Minibinder variants against a Bacteroidota cupin

The site on this cupin from Bacteroidota posed a problem of mixed chemistry. Nonpolar side chains lay among lysines, histidines and acidic residues, spread over strands, loops and a helix. A binder had to cover the greasy surface while compensating any polar groups that it cut off from water.

Target sequence: MEVASFNEDLQFGDKISTKVILESPFSKEIRILLKEGQVMKEHKTNFPIVVQVLEGEIDFGAEGEVHNFKSGGIVALEGNIPHDLTAIKDSVVRLTLSKSDQVERVENVVKESNK

Starting binder, a helical design of 94 residues: SAALEEARRRLRPELRGEMEKSIRKYLEFAREYGNSRGERRLLLEAYRGYFEFALETAVYLAFIEDPEVSAREMEALKAELAEEFGREFEAAGQ

A model of the two together, with the target as the first chain:
Amino acid sequence: MEVASFNEDLQFGDKISTKVILESPFSKEIRILLKEGQVMKEHKTNFPIVVQVLEGEIDFGAEGEVHNFKSGGIVALEGNIPHDLTAIKDSVVRLTLSKSDQVERVENVVKESNK
Amino acid sequence: SAALEEARRRLRPELRGEMEKSIRKYLEFAREYGNSRGERRLLLEAYRGYFEFALETAVYLAFIEDPEVSAREMEALKAELAEEFGREFEAAGQ
Repeated sequence: MEVASFNEDLQFGDKISTKVILESPFSKEIRILLKEGQVMKEHKTNFPIVVQVLEGEIDFGAEGEVHNFKSGGIVALEGNIPHDLTAIKDSVVRLTLSKSDQVERVENVVKESNK
Repeated sequence: SAALEEARRRLRPELRGEMEKSIRKYLEFAREYGNSRGERRLLLEAYRGYFEFALETAVYLAFIEDPEVSAREMEALKAELAEEFGREFEAAGQ
């Protein structure tokens, strides 16, 4: 069992800050802190993501649309979809970066076959 | 290139460590449990997947935190590290 908190040591600064809060067999859970006005430039990643606003307010841009999210707002994107994010207020954002495979499962299969 | 070497230096040490761990864990497990060609192949594929995910995490977070890193530089760094570590996985599997 892995236990952590997104709310420890919240330090907003002149750069966006990130922290890996928790890793599970299927995802990394990452906290992103953005001060009002900070922008995550348009980009993409090879892995599916979920973005959730835990506190604050952001504008999330993807696929020609812009969605405003307050606390509890959530979006899922498949891999390789360009997106950007603008903090309307100081915001605490959860990023879930999805894994495609689990090394521990393969390790266990190999161990069992060698008994 | 010099630009890619500079971008590589921006990676957080702990996140770089996760990429390096993938090869070390592969070698450890293959040595102890990889007694057949099929088992070694399964382990290699799993640890490549772990490496690729660790690489994505490390480079993506560096891109987010550094406004001077372009999306093009991010993609170039990912490609370079993937190729470099791909060669190390092949060498380790011999």

All structures and outcomes here were computed predictions of the interface, and none came from an experiment. Each trial changed the binder and was compared with the baseline, the best design up to that point.

Trial 1. F29E+P67Q+V69I strengthened predicted binding and became the baseline. In a binder loop, Gln67 kept proline's backbone hydrogen bond to target Lys41, added one to that lysine's backbone, and packed against target Met40 and Lys41. Binder Ile69 lost a backbone bond to the same lysine, and Glu29 in helix 1 gave up phenylalanine's packing on target Glu107 and Lys111. The glutamine plausibly helped, but this trial did not isolate it.

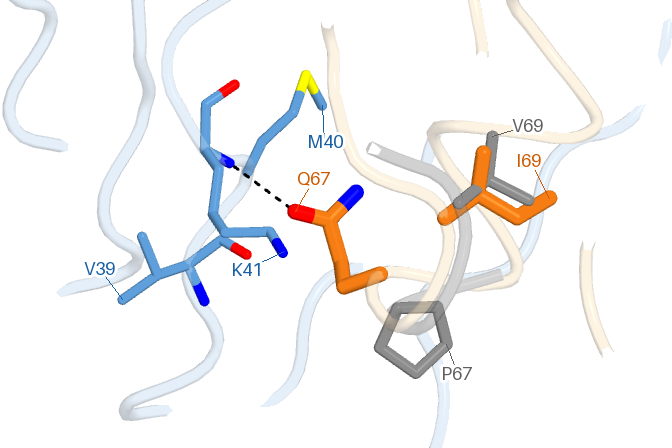
P67Q+V69I beside target Val39, Met40 and Lys41, with old side chains gray, new ones orange and target residues blue. Throughout, dashed lines are the polar contacts of just the one model drawn; the text follows the consensus of the predictions, so the two can differ.

Trial 2. Y60L+E65V made predicted binding far weaker. In binder helix 2, Tyr60 had hydrogen-bonded to target His43 and His83, and Glu65 to the side chain and backbone of target Thr18. Leucine and valine side chains cannot form such bonds, a likely cause, although the variant could not be placed reliably on the target.

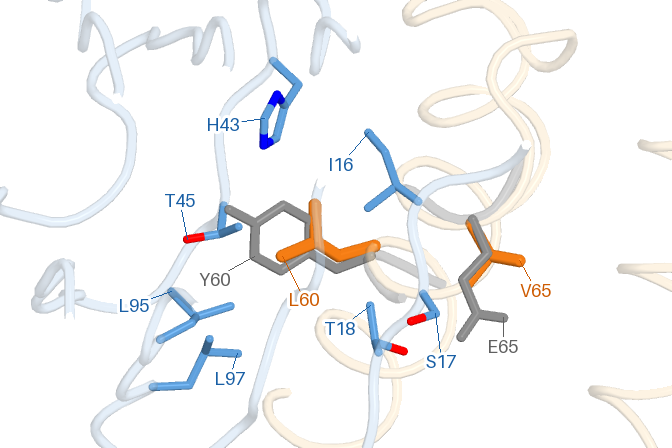
Y60L+E65V laid onto the earlier design's pose, near target Thr18, His43 and Leu95.

Trial 3. Q67E was expected to hurt binding. The binder's glutamate kept the backbone hydrogen bond to target Lys41 but lost the second bond and the packing on target Met40 and Lys41. Glutamate matches glutamine in size but lacks its hydrogen-bond donor, which suggested that the neutral amide mattered.

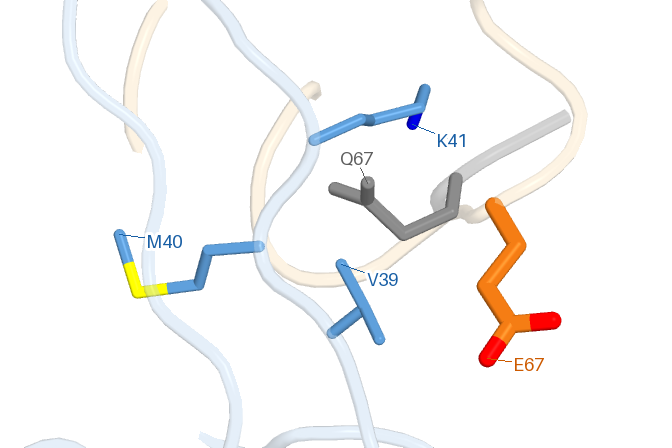
Q67E next to target Val39, Met40 and Lys41.

Trial 4. F53S+E65Y was predicted to be strongly deleterious. No dependable binding arrangement emerged. Phe53, in binder helix 2, had rested against target Lys28, Phe47, Leu97, Ser98 and Lys99, a surface that serine is probably too small to cover. The binder's Glu65 was removed too, so the blame could not be divided.

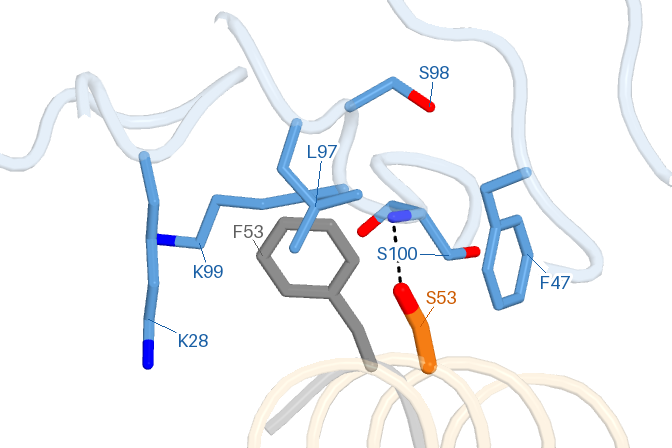
F53S among target Lys28, Phe47, Leu97 and Lys99.

Trial 5. E56D+I69V was predicted to be beneficial, and both substitutions were carried forward. Asp56 in binder helix 2 still bonded to the backbone of target Asn46, but traded a bond to that side chain for one to target Thr45. The shorter acid may have fitted this loop better. The binder's restored Val69, like isoleucine, only grazed target Lys41.

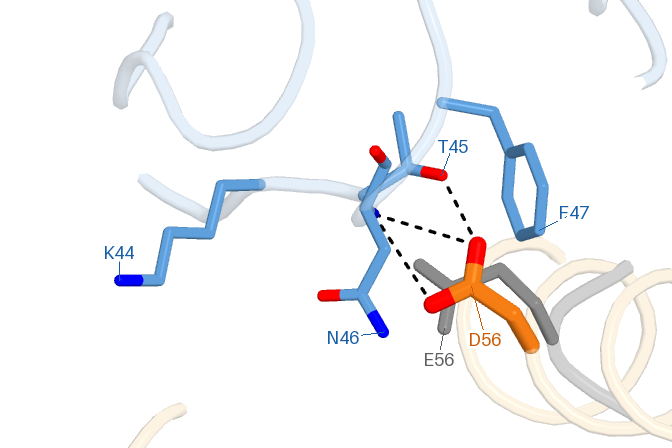
E56D alongside target Thr45, Asn46 and Phe47.

Trial 6. With E29D+G49I, predicted binding was weaker. Binder Asp29 stayed near the like charge of target Glu107 and gained a salt bridge to target Lys111, while Ile49 in helix 2 reached target Val103. Binder Ile64 lost its packing on target His43, but the contacts, mostly gains, did not clearly explain the decline.

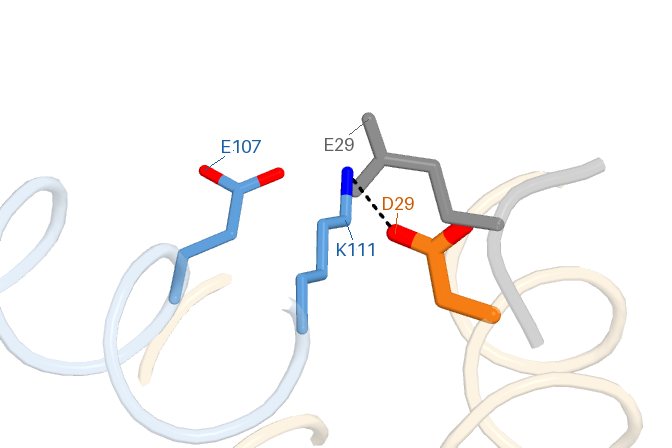
E29D with target Glu107 and Lys111.

Trial 7. T57L+E65R was expected to hurt binding badly. The variant had no trustworthy position on the target. In binder helix 2, Thr57 had touched target Leu97, and Glu65 had bonded to target Thr18. A long cation probably could not replace that hydrogen-bond acceptor, though the bulkier leucine may also have contributed.

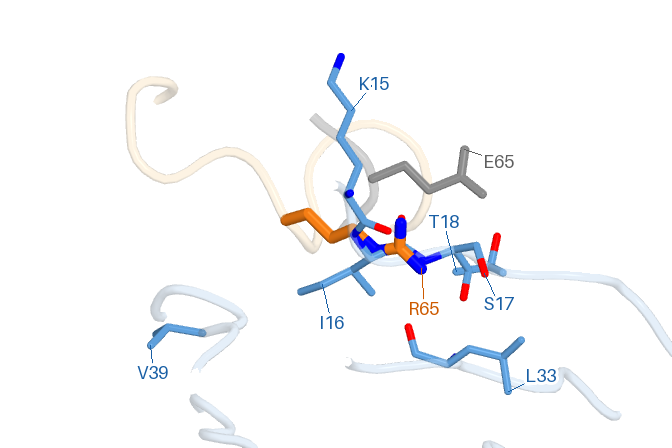
E65R laid onto the earlier design's pose, near target Lys15, Ser17 and Thr18.

Trial 8. Y50R gave stronger predicted binding and joined the baseline. Tyr50 in binder helix 2 had packed only on target Val103. Arginine kept that contact and formed a salt bridge with target Asp101. Its aliphatic stem and charged tip seemed well matched to a nonpolar residue lying beside an acid.

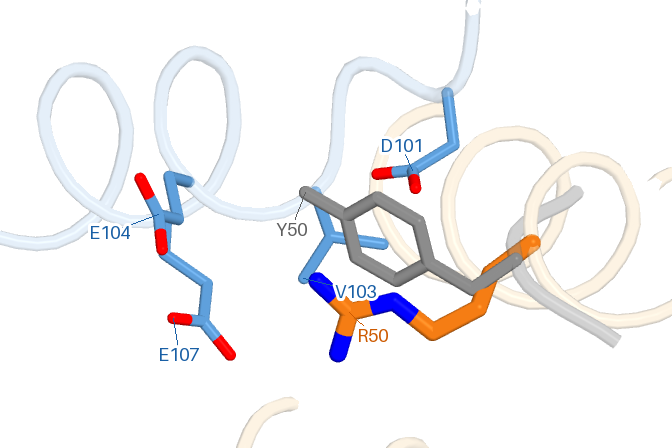
Y50R near target Asp101, Val103, Glu104 and Glu107.

Trial 9. Y60W+E75Y left predicted binding much weaker. Binder Trp60 bonded to target His43 but lost tyrosine's contacts with target His83 and Lys44, and binder Asp56 lost its bond to target Thr45. Tyr75 in binder helix 3 gained a bond to the backbone of target Lys44. The larger indole may have unsettled the fit, but neither substitution was tested alone.

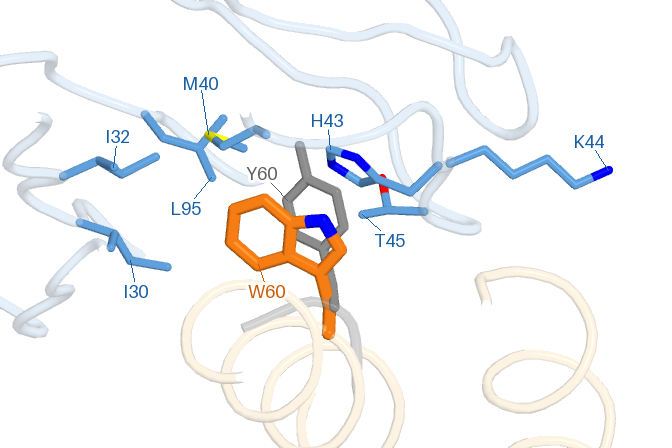
Y60W among target His43, Lys44, Thr45 and Leu95.

Trial 10. E29F was predicted to be deleterious. Restoring the binder's phenylalanine removed a negative charge near target Glu107 and added packing on target Val110 and Lys111, while binder Arg12 gained bonds to target Thr18. These changes looked favorable and did not account for the outcome.

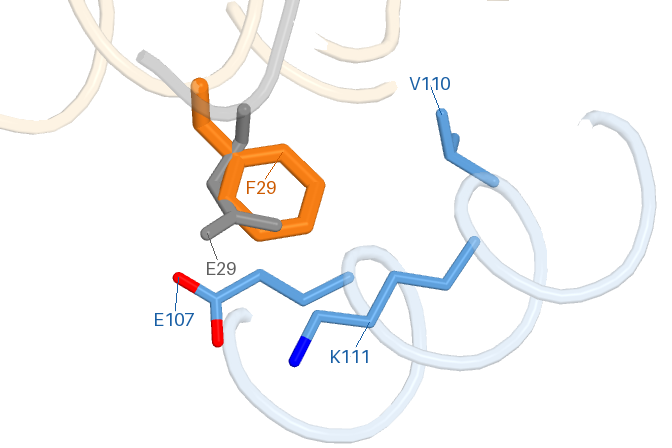
E29F beside target Glu107, Val110 and Lys111.

Trial 11. L61I+E65T sharply weakened predicted binding. In binder helix 2, Ile61 still touched target Ile30 but no longer target Thr18. Binder Thr65 bonded to that threonine's side chain but not its backbone, and binder Leu43 lost packing on target Glu107 and Val110. A looser hold on the target strand was a plausible cause, to which both substitutions could have contributed.

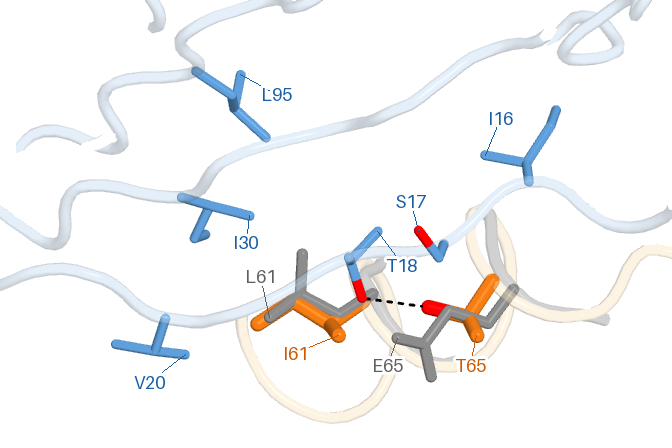
L61I+E65T near target Ser17, Thr18 and Ile30.

Trial 12. N35A+D66N was expected to help, and the pair was kept. Both positions lay in binder loops. Ala35 gave up asparagine's hydrogen bond to target Asn114, and Asn66 brushed target Lys15 where aspartate had made no steady contact. Binder Ala46 gained packing on target Gln102, but the contacts offered no clear reason for the improvement.

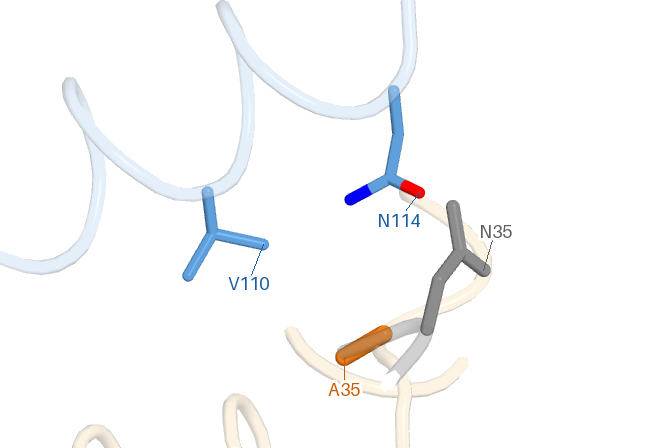
N35A with target Val110 and Asn114.

Trial 13. E29F, repeated on the new baseline, was predicted to be neutral. The binder's phenylalanine again packed on target Glu107, Val110 and Lys111. Taken with trial 10, this suggested that the extra packing brought no net advantage and that the effect depended on the rest of the binder.

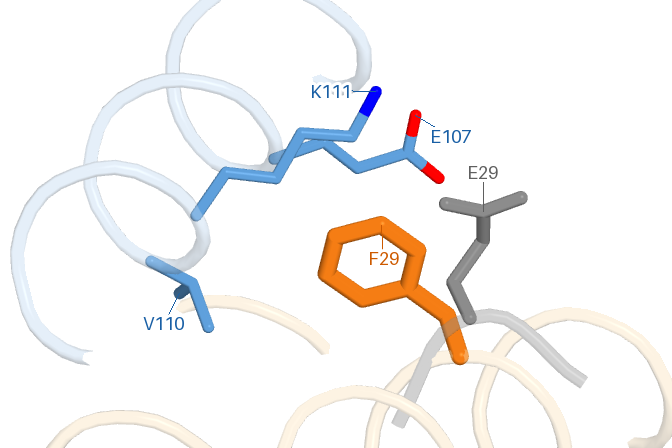
E29F against target Glu107, Val110 and Lys111.

Trial 14. Y47N left predicted binding about the same and was not adopted. Asn47 in binder helix 2 lost tyrosine's packing on target Val103 and its hydrogen bond to target Glu107. Binder Arg50 formed a new salt bridge with that glutamate, which may have compensated.

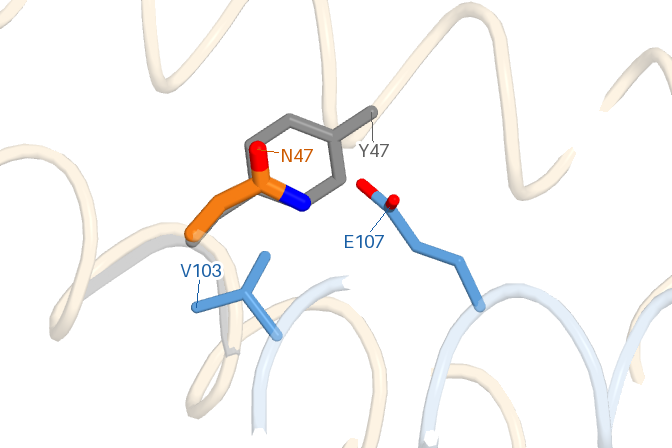
Y47N next to target Val103 and Glu107.

Trial 15. Y60F made predicted binding weaker. The binder's phenylalanine packed on the same residues as tyrosine but could not hydrogen-bond to target His83, and binder Glu65 lost contact with target Ser17. Because the substitution removed only a hydroxyl, that group appeared to contribute beyond the ring's packing.

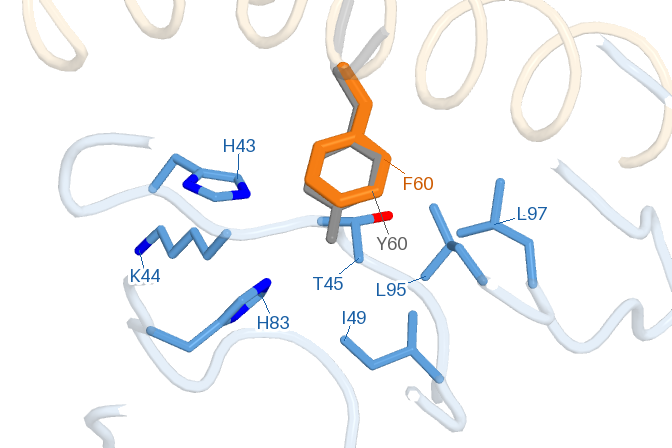
Y60F among target His43, His83, Leu95 and Leu97.

Trial 16. D56Y+F63H+Q67M was predicted to be highly deleterious. Binder Tyr56 lost the hydrogen bonds to target Thr45 and Asn46. His63 in binder helix 2 hardly reached target His43, whereas phenylalanine had packed on both it and target Lys41. Binder Met67 kept glutamine's packing without its hydrogen bonds. The losses along this target loop probably added up, in unknown shares.

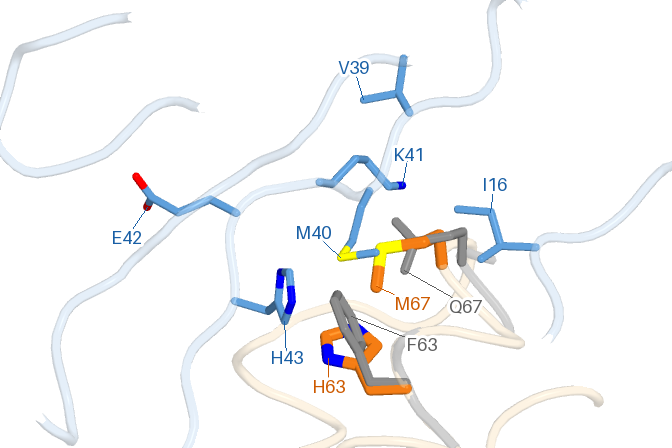
F63H+Q67M beside target Met40, Lys41 and His43.

Trial 17. Predicted binding was far weaker with F53L+Y60F. Binder Leu53 missed target Lys28 and Leu97, and binder Phe60 lost contact with target Lys44, His83 and Leu97. The decline exceeded that for Y60F alone, implying that the ring at binder position 53 mattered, at least once the hydroxyl was gone.

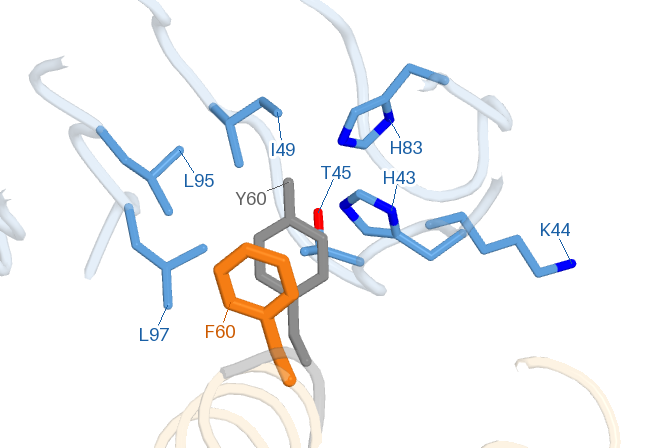
Y60F with target His43, Thr45, His83 and Leu97.

Trial 18. E39Q+Q67D was expected to hurt binding. Gln39 in binder helix 2 preserved glutamate's contacts with target Val110 and Asn114. Binder Asp67 retained only its backbone bond to target Lys41. The resemblance to trial 3 made the acid at position 67 the likelier cause.

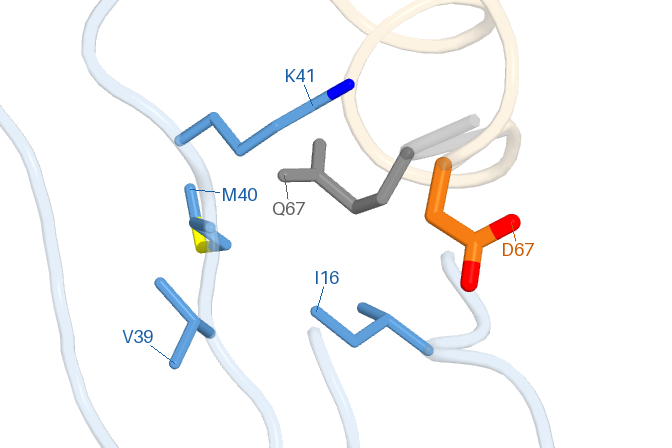
Q67D near target Ile16, Met40 and Lys41.

The best design was the baseline set in trial 12. It differed from the start by F29E+N35A+Y50R+E56D+D66N+P67Q, its predicted binding was far stronger, and its interface was modelled with confidence.

Final sequence: SAALEEARRRLRPELRGEMEKSIRKYLEEAREYGASRGERRLLLEAYRGRFEFALDTAVYLAFIENQEVSAREMEALKAELAEEFGREFEAAGQ

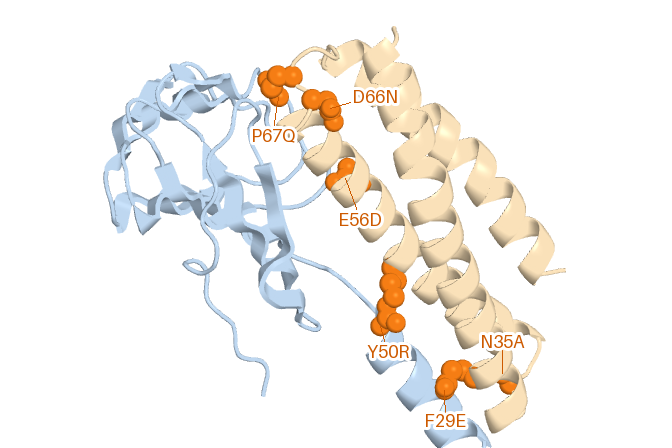
The whole final complex, with the target pale blue, the binder pale orange and side chains that differ from the start as orange spheres.

Overall, the predictions favored an interface carried by binder helix 2 and the loop after it. At its center they favored two aromatic binder residues: Phe53 against target Phe47 and Leu97, and Tyr60, whose ring lay on target His43, Leu95 and Leu97 while it hydrogen-bonded to target His83. Around these, they favored binder Arg50 paired with target Asp101, and the neutral amide of binder Gln67 against target Met40 and Lys41. Single substitutions supported the choices at positions 50, 60 and 67.

Combined substitutions gave less direct support to binder Phe53, to a short acid at position 56 for target Thr45 and Asn46, and to nonpolar packing by binder Leu61 and Phe63. The same held for binder Glu65, which bonded to both the backbone and side chain of target Thr18: every variant lacking it fared far worse, but each carried a second substitution.

The predictions argued against an acid at binder position 67, smaller side chains at 53, replacement of Tyr60, and loss of the hydrogen bonds at 56 and 65. Binder contacts with the far part of the target helix appeared less demanding, since Tyr47 could give way to asparagine and extra aromatic packing at position 29 brought no predicted gain.